# Fitting a nanobody to a helix and a strand

How do you grip a helix whose alanines offer little to hold, yet sit among charged side chains? This site on pyridoxine/pyridoxamine 5'-phosphate oxidase poses that problem, with a neighbouring strand adding backbone groups to pair with. The structures and binding outcomes here, however plausible, are computed rather than measured.

Target: MTELHARPLLERDADPDPLRQFAAWFEAARAAGLRAPEATALATATPDGTPSVRMVLLKGFDEDGFVFYTGYGSRKALELEANPRAALLLHWDALGRQVRIEGGVTRASREESEAYFRTRPRGSRIGAWASRQSEPIAGRDELERRRDEVERSHADEEVPVPPSWGGYRLAAGHYEFWQHREDRLHDRLAYTRSESGWSMVRLSP

Starting nanobody: QLQLVESGGGLVQAGGSMRLSCAASRNLPLISMGWHRQAPGKQRELVAKIYNEDTYYADSVKGRFTISRDNTKNTVYLQMNSLKVEDTAVYYCAALDMKLGIDYWGQGTQVTVSS

The predicted pose of the binder on its target:
Amino acid sequence: MTELHARPLLERDADPDPLRQFAAWFEAARAAGLRAPEATALATATPDGTPSVRMVLLKGFDEDGFVFYTGYGSRKALELEANPRAALLLHWDALGRQVRIEGGVTRASREESEAYFRTRPRGSRIGAWASRQSEPIAGRDELERRRDEVERSHADEEVPVPPSWGGYRLAAGHYEFWQHREDRLHDRLAYTRSESGWSMVRLSP
Amino acid sequence: QLQLVESGGGLVQAGGSMRLSCAASRNLPLISMGWHRQAPGKQRELVAKIYNEDTYYADSVKGRFTISRDNTKNTVYLQMNSLKVEDTAVYYCAALDMKLGIDYWGQGTQVTVSS
């Protein structure tokens, strides 16, 4: 572990395009064998600024943004519908790395959400119907009864995407790449979207 | 949707060399490609990956294997030198489409290193 935490992040080596820089770090995390490099903390807030945060799984990304899927009735979704701004934090502790990403959020299209849903294991697709995410439920037994009910309702059939389930896309306006260094003199490179591309600056640790 | 067509493989004597190729059916902007292997009775393990110009190698193959990419042909190569009997395995080409978050796998090709 120790050698992986010492690798510098220097301006001359960083990609001028933060998406490519992110992709390189994401691949490094996968190549290092981290269990869930796509796991990210998603921060949302109500319009009056009450924050909340939870883990989501990053399901894809490109120049249009970073995608995750959820129930549209969940707390995160209600907050995003009322206040469509969010932050992501990826933490790759074994590499001494963090990435922050901030921007505006929109729904992914139904076509995208359906295409992604069909790639999920059947058990996960049934779970999306059985759970009304963030809503109170009497207990584990009731959740399992709902799962069994949904399974029986779709026996020998493809499980369709629920209308109340789909994707969100965060369109990045700001990135920060963070690399651990000795003596708390960590490398911090921040990118901010500009009209002609991206501006990059080093931040004090 | 992405197809990986592997070529190469076969029988080689210890100390010898062999080159594997893997052609992707499409050019994708955010794609990582590489090789995994699975020896009999063992779990599949990473051998090498390439993304853009960044390369990654398993410790057991560093200095002996080289991964490279020809972007004009959407093809990734694994040059395997100084082969050891322990390198005997089925080698799988793998690709990650980061836009869709989907891993694709080739059919695998047998590499057998005889002593």

Numbering is sequential along each chain, not by an antibody scheme. The binder's CDR2 loop lies against the target helix around Glu27, while CDR3 reaches the strand from Lys59 to Asp62. Each step makes one or two swaps in the template, the best design so far.

## Around the helix's glutamate

Problem: Do S32I and M98L make this nanobody a better binder?

Solution: No, they predict a far worse one. The pose changes: binder position 32 loses its hydrogen bond to target Glu27, and position 98 leaves target Phe26 and Phe61. The new side chains land by target Pro84, Gly104 and Thr106. Either swap could be responsible.

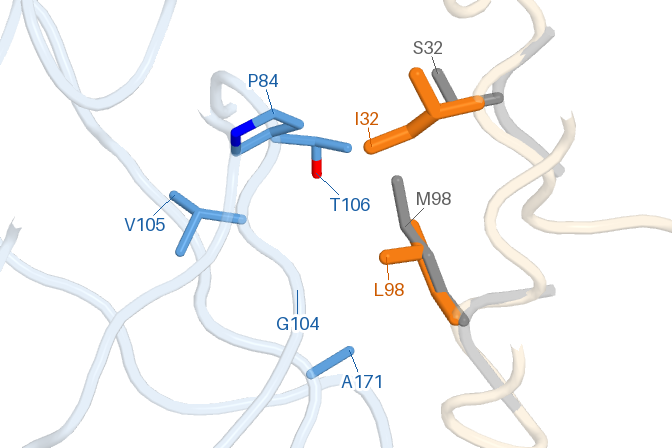
S32I and M98L near target Pro84, Gly104 and Thr106, with the old binder laid onto the new pose (old side chains gray, new ones orange, target residues blue). Dashes in these pictures mark polar contacts in a single prediction; the text counts only contacts that most of the models share.

Problem: Is Y51F with L100I harmful or helpful?

Solution: Helpful, the prediction suggests, and both swaps enter the template. Binder Phe51 covers target Ala23, Ala24 and Glu27 as tyrosine does, and position 100 still only grazes the strand, while binder Leu30 loses target Asp62. Shedding a hydroxyl may suit the nonpolar alanines, but this step cannot separate the swaps.

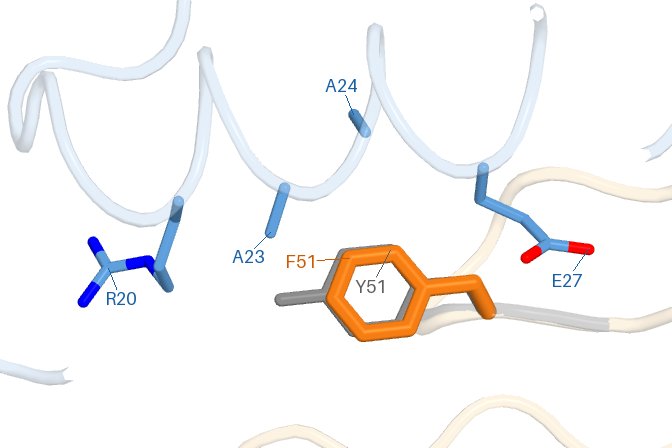
Y51F beside target Ala23, Ala24 and Glu27.

Problem: Does S32K hurt or help binding?

Solution: It hurts predicted binding badly, and no reliable pose emerges. The binder's small Ser32 hydrogen-bonds to target Glu27. Lysine offers a complementary charge, but may be too long to fit.

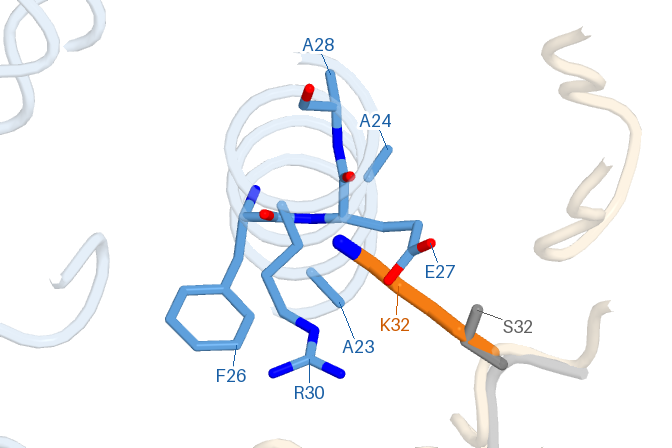
S32K laid onto the template's pose, near target Glu27 and Arg30.

## Along the helix and onto the strand

Problem: How does Y56L with D103E compare with the template?

Solution: It probably underperforms. Binder Tyr56 spans target Glu27, Ala28 and Ala31, whereas leucine reaches only Ala31, and binder Phe51 also loses Glu27. Binder Glu103 preserves the salt bridge to target Arg30, so reduced helix coverage is the likelier cause.

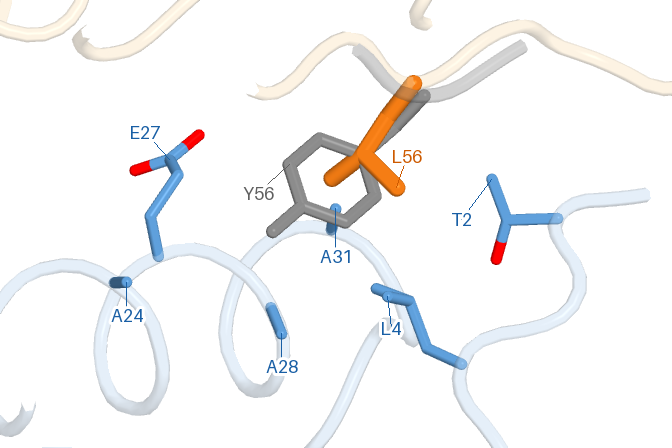
Y56L beside target Glu27, Ala28 and Ala31.

Problem: Would a variant with L96M and G101E outcompete the template?

Solution: No, it is predicted to lose heavily. Binder Met96 keeps leucine's contacts with target Phe26 and Arg30. Binder Glu101 rests against target Lys59 but lacks glycine's backbone hydrogen bond to it. Glycine's flexibility may enable that bond, though neither swap is tested alone.

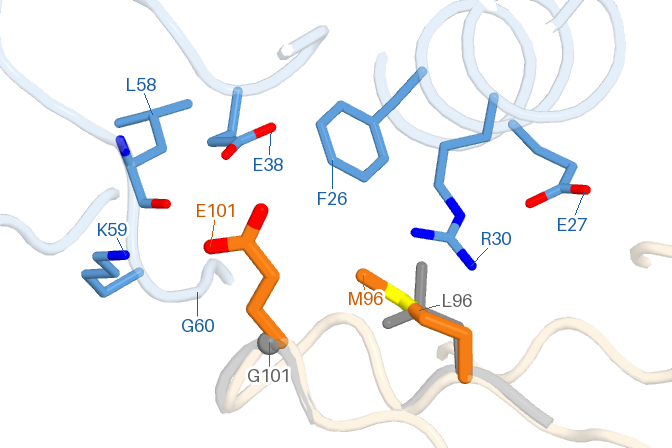
L96M and G101E near target Phe26, Arg30 and Lys59.

Problem: Is binding worse or better with N52Q and D103E?

Solution: Better, as modelled, and both carry forward. Binder Asn52 scarcely reaches target Arg20, while the longer glutamine settles against it. Position 103 bridges to target Arg30 either way. The added reach at 52 is a plausible explanation, but the gain belongs to the pair.

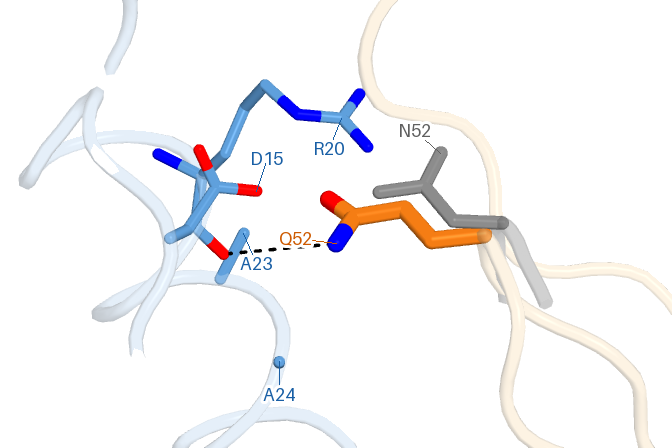
N52Q beside target Arg20.

Problem: Do Q52D and I100S make a better binder?

Solution: No, a much worse one by prediction, with no dependable pose. Aspartate might attract target Arg20, but it is shorter than the glutamine lying there. Serine replaces a nonpolar side chain that only brushes target Lys59 and Gly60. Which matters more is unclear.

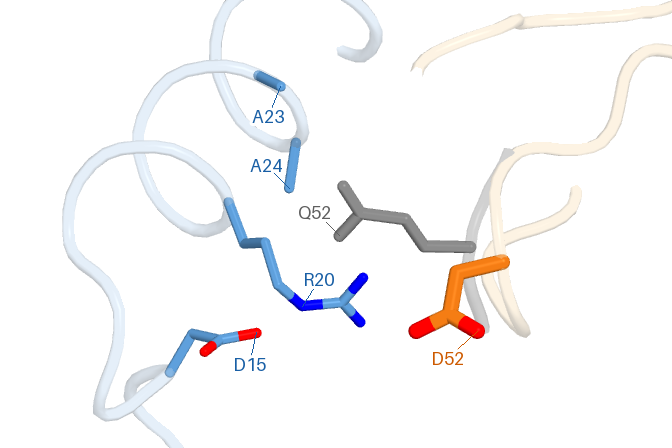
Q52D laid onto the template's pose, near target Asp15 and Arg20.

Problem: Are S32N and M98N harmful or helpful?

Solution: Very harmful, apparently, and the model cannot place the binder confidently. Binder Met98 normally nestles among target Ala23, Phe26, Glu27 and Phe61, a largely greasy setting that probably suits asparagine poorly. Enlarging binder Ser32 may also disrupt its bond to Glu27.

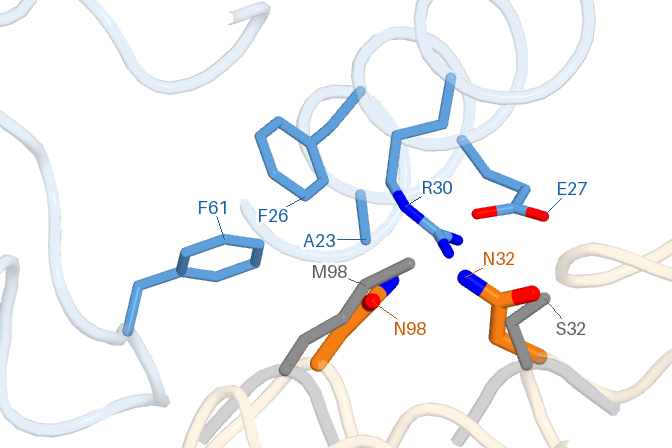
S32N and M98N laid onto the template's pose, near target Phe26, Glu27 and Phe61.

## The helix near target Arg30 and Ala31

Problem: Does Y56H with G101Y hurt or help?

Solution: It hurts computed binding. Binder His56 keeps target Ala31 but loses Ala28. Binder Tyr101 touches target Phe26 and Lys59 and hydrogen-bonds to Glu38, yet the backbone bond to Lys59 disappears, as does binder Gln52's contact with target Arg20. The new contacts seem not to repay the losses.

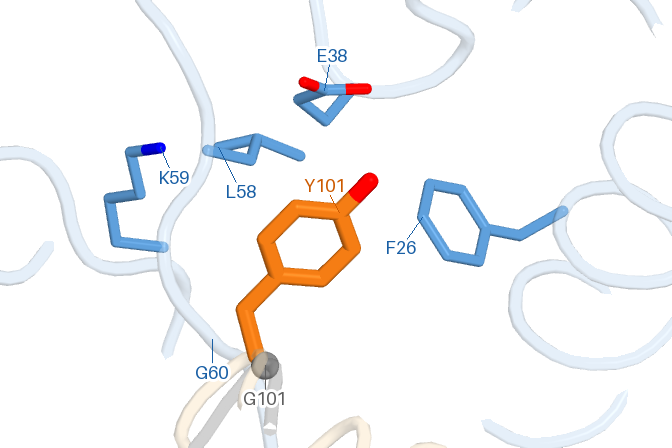
G101Y among target Phe26, Glu38 and Lys59.

Problem: How does Y56Q measure up to the template?

Solution: It probably falls far short, and its pose is uncertain. The binder's Tyr56 lies over target Ala28 and Ala31. Flexible, polar glutamine is presumably a poor substitute for a broad ring against those methyl groups.

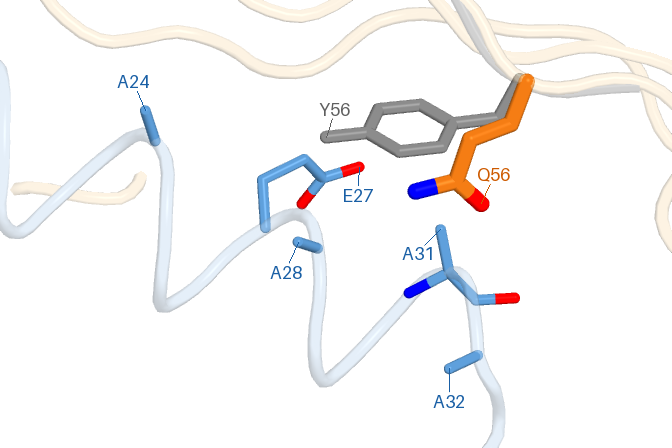
Y56Q laid onto the template's pose, near target Ala28 and Ala31.

Problem: Would the L96H variant outcompete the template?

Solution: Yes, it is predicted to, and it becomes the template. Binder His96 sits against target Arg30, just as leucine does, so the contacts do not explain the gain. One possibility is that a flat, polar ring better suits arginine's flat, charged tip.

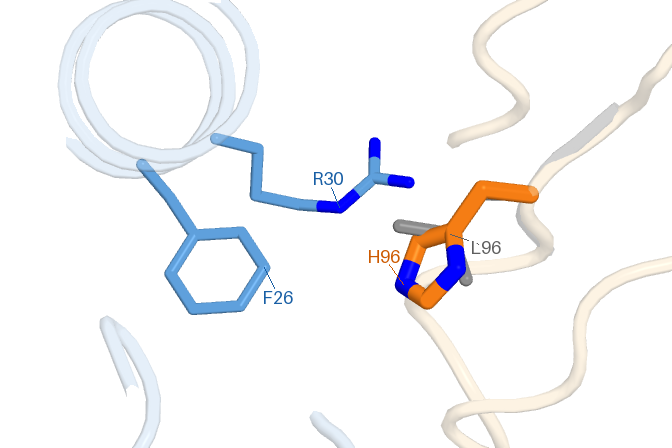
L96H beside target Phe26 and Arg30.

Problem: Is binding worse or better with Y56W?

Solution: Neither; predicted binding is about unchanged, so Tyr56 stays. Tryptophan covers target Glu27, Ala28 and Ala31, as tyrosine does in this template. Binder Leu30, Leu46 and Lys49 gain contacts, while Gln52 loses a hydrogen bond to the backbone of target Arg20. Another large ring appears acceptable here.

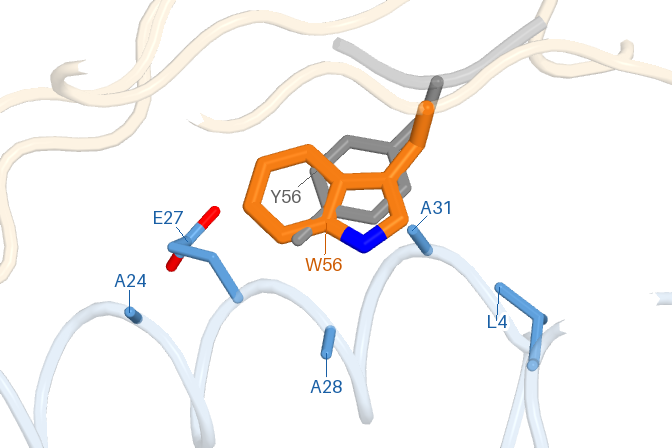
Y56W beside target Glu27, Ala28 and Ala31.

## The strand edge and the alanine patch

Problem: Do K99H and I100H improve the binder?

Solution: No, they are expected to weaken it. Binder His99 keeps the backbone bond to target Phe61, but replaces lysine's salt bridge to Asp62 with a hydrogen bond. Position 100 remains marginal, and binder Gln52 loses its bond to target Arg20. Histidine is mostly neutral, so lost charge pairing may contribute.

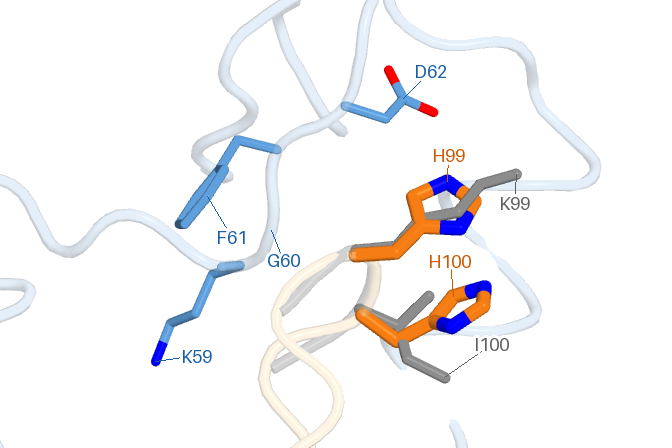
K99H and I100H along target Lys59 to Asp62.

Problem: Is F51V with Y56H harmful or helpful?

Solution: Severely harmful, the prediction suggests, leaving no trustworthy pose. Binder Phe51 and Tyr56 together cover the target helix from Ala23 to Ala31. Shrinking both probably strips away much of that packing.

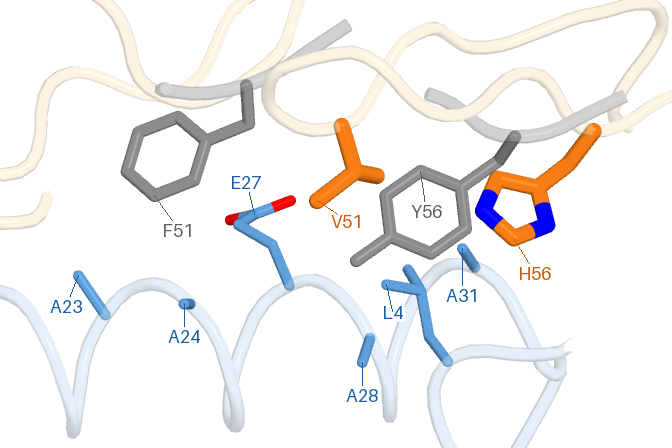
F51V and Y56H with target Ala23, Ala24, Glu27, Ala28 and Ala31.

Problem: Does F51Y hurt or help binding?

Solution: It hurts, as modelled. Binder Tyr51 keeps target Ala23 and Ala24, but both it and Tyr56 lose Glu27. Binder Gln52 also loses its bond to target Arg20, although binder Leu30, Leu46 and His96 gain contacts. This reversal isolates the hydroxyl, supporting a role for Y51F in the earlier paired gain.

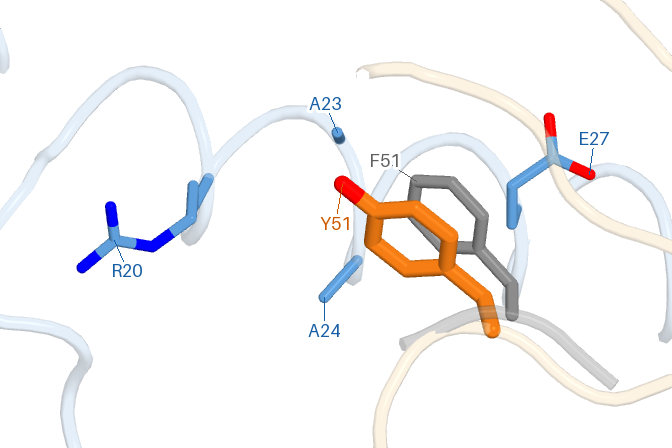
F51Y beside target Arg20, Ala23, Ala24 and Glu27.

Problem: How does F51I fare against the template?

Solution: It probably underperforms by a wide margin. Binder Ile51 still touches target Ala23, Ala24 and Glu27, while binder Gln52 loses its bond to Arg20 and Tyr56 loses Glu27. Those losses also accompany the milder F51Y, so they cannot explain the size. A flat ring may fit better than a branched chain.

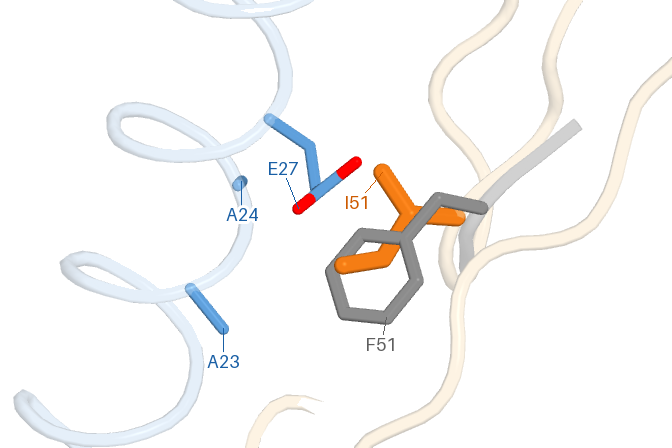
F51I beside target Ala23, Ala24 and Glu27.

Problem: Would a variant with S32G and Y56I outcompete the template?

Solution: No, it is expected to lose. Both swaps retreat from target Glu27: binder Gly32 lacks serine's hydrogen bond, and Ile56 reaches only target Ala28 and Ala31. Binder Gln52's bond to target Arg20 goes too. New packing by binder Leu30, Leu46 and Lys49 apparently fails to compensate.

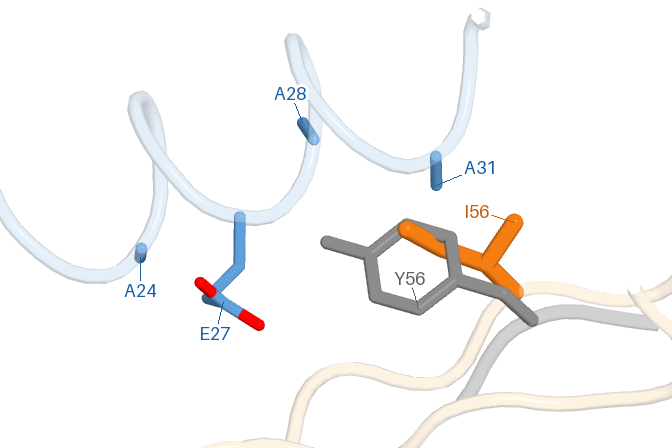
Y56I beside target Glu27, Ala28 and Ala31.

Problem: Is binding worse or better with Y56R and K99L?

Solution: Far worse by prediction, without a convincing pose. Arginine brings charge to a position facing the target's alanines, while leucine removes the charge paired with target Asp62. Either mismatch could matter.

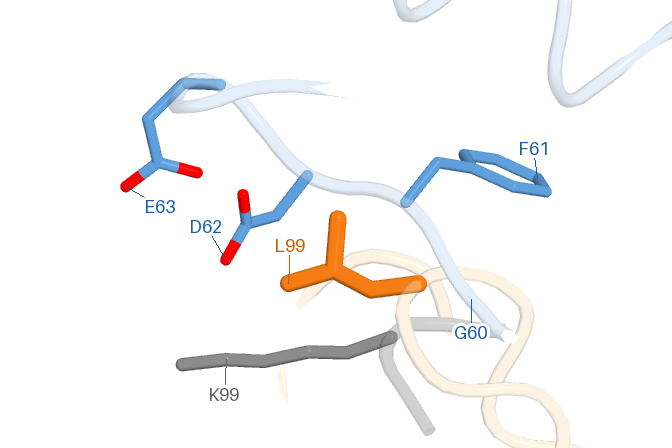
K99L laid onto the template's pose, near target Phe61 and Asp62.

## The whole interface

The best design carries Y51F, N52Q, L96H, L100I and D103E. It is predicted to bind far better than the start, with a confidently modelled interface.

Final nanobody: QLQLVESGGGLVQAGGSMRLSCAASRNLPLISMGWHRQAPGKQRELVAKIFQEDTYYADSVKGRFTISRDNTKNTVYLQMNSLKVEDTAVYYCAAHDMKIGIEYWGQGTQVTVSS

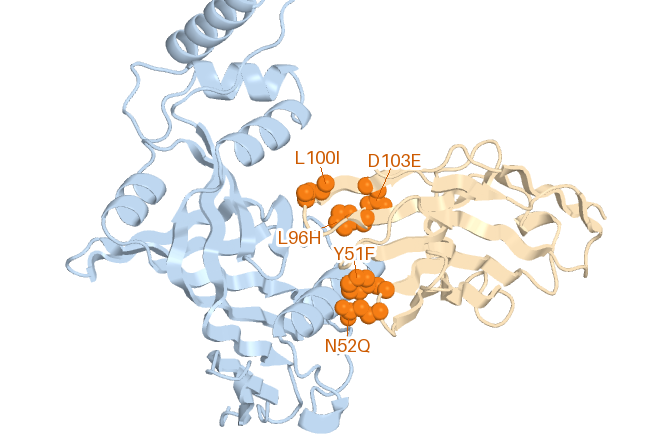
The final complex, with the target pale blue, the binder pale orange and side chains that differ from the start as orange spheres.

On the helix, the predictions favor broad rings over the alanines: phenylalanine at binder position 51, and tyrosine or tryptophan at 56. Target Glu27 is met by the binder's small Ser32 and a salt bridge from Lys49. Target Arg30 takes binder His96 and an acid at 103, while binder Gln52 reaches target Arg20.

Toward the strand, they favor keeping the binder's nonpolar Met98, positive Lys99 and flexible Gly101, with their backbone bonds to target Phe61 and Lys59, though this evidence comes from paired swaps. They argue against bulk at binder position 32, a hydroxyl or branched chain at 51, smaller or non-aromatic residues at 56, and trading away backbone pairing for new side-chain contacts.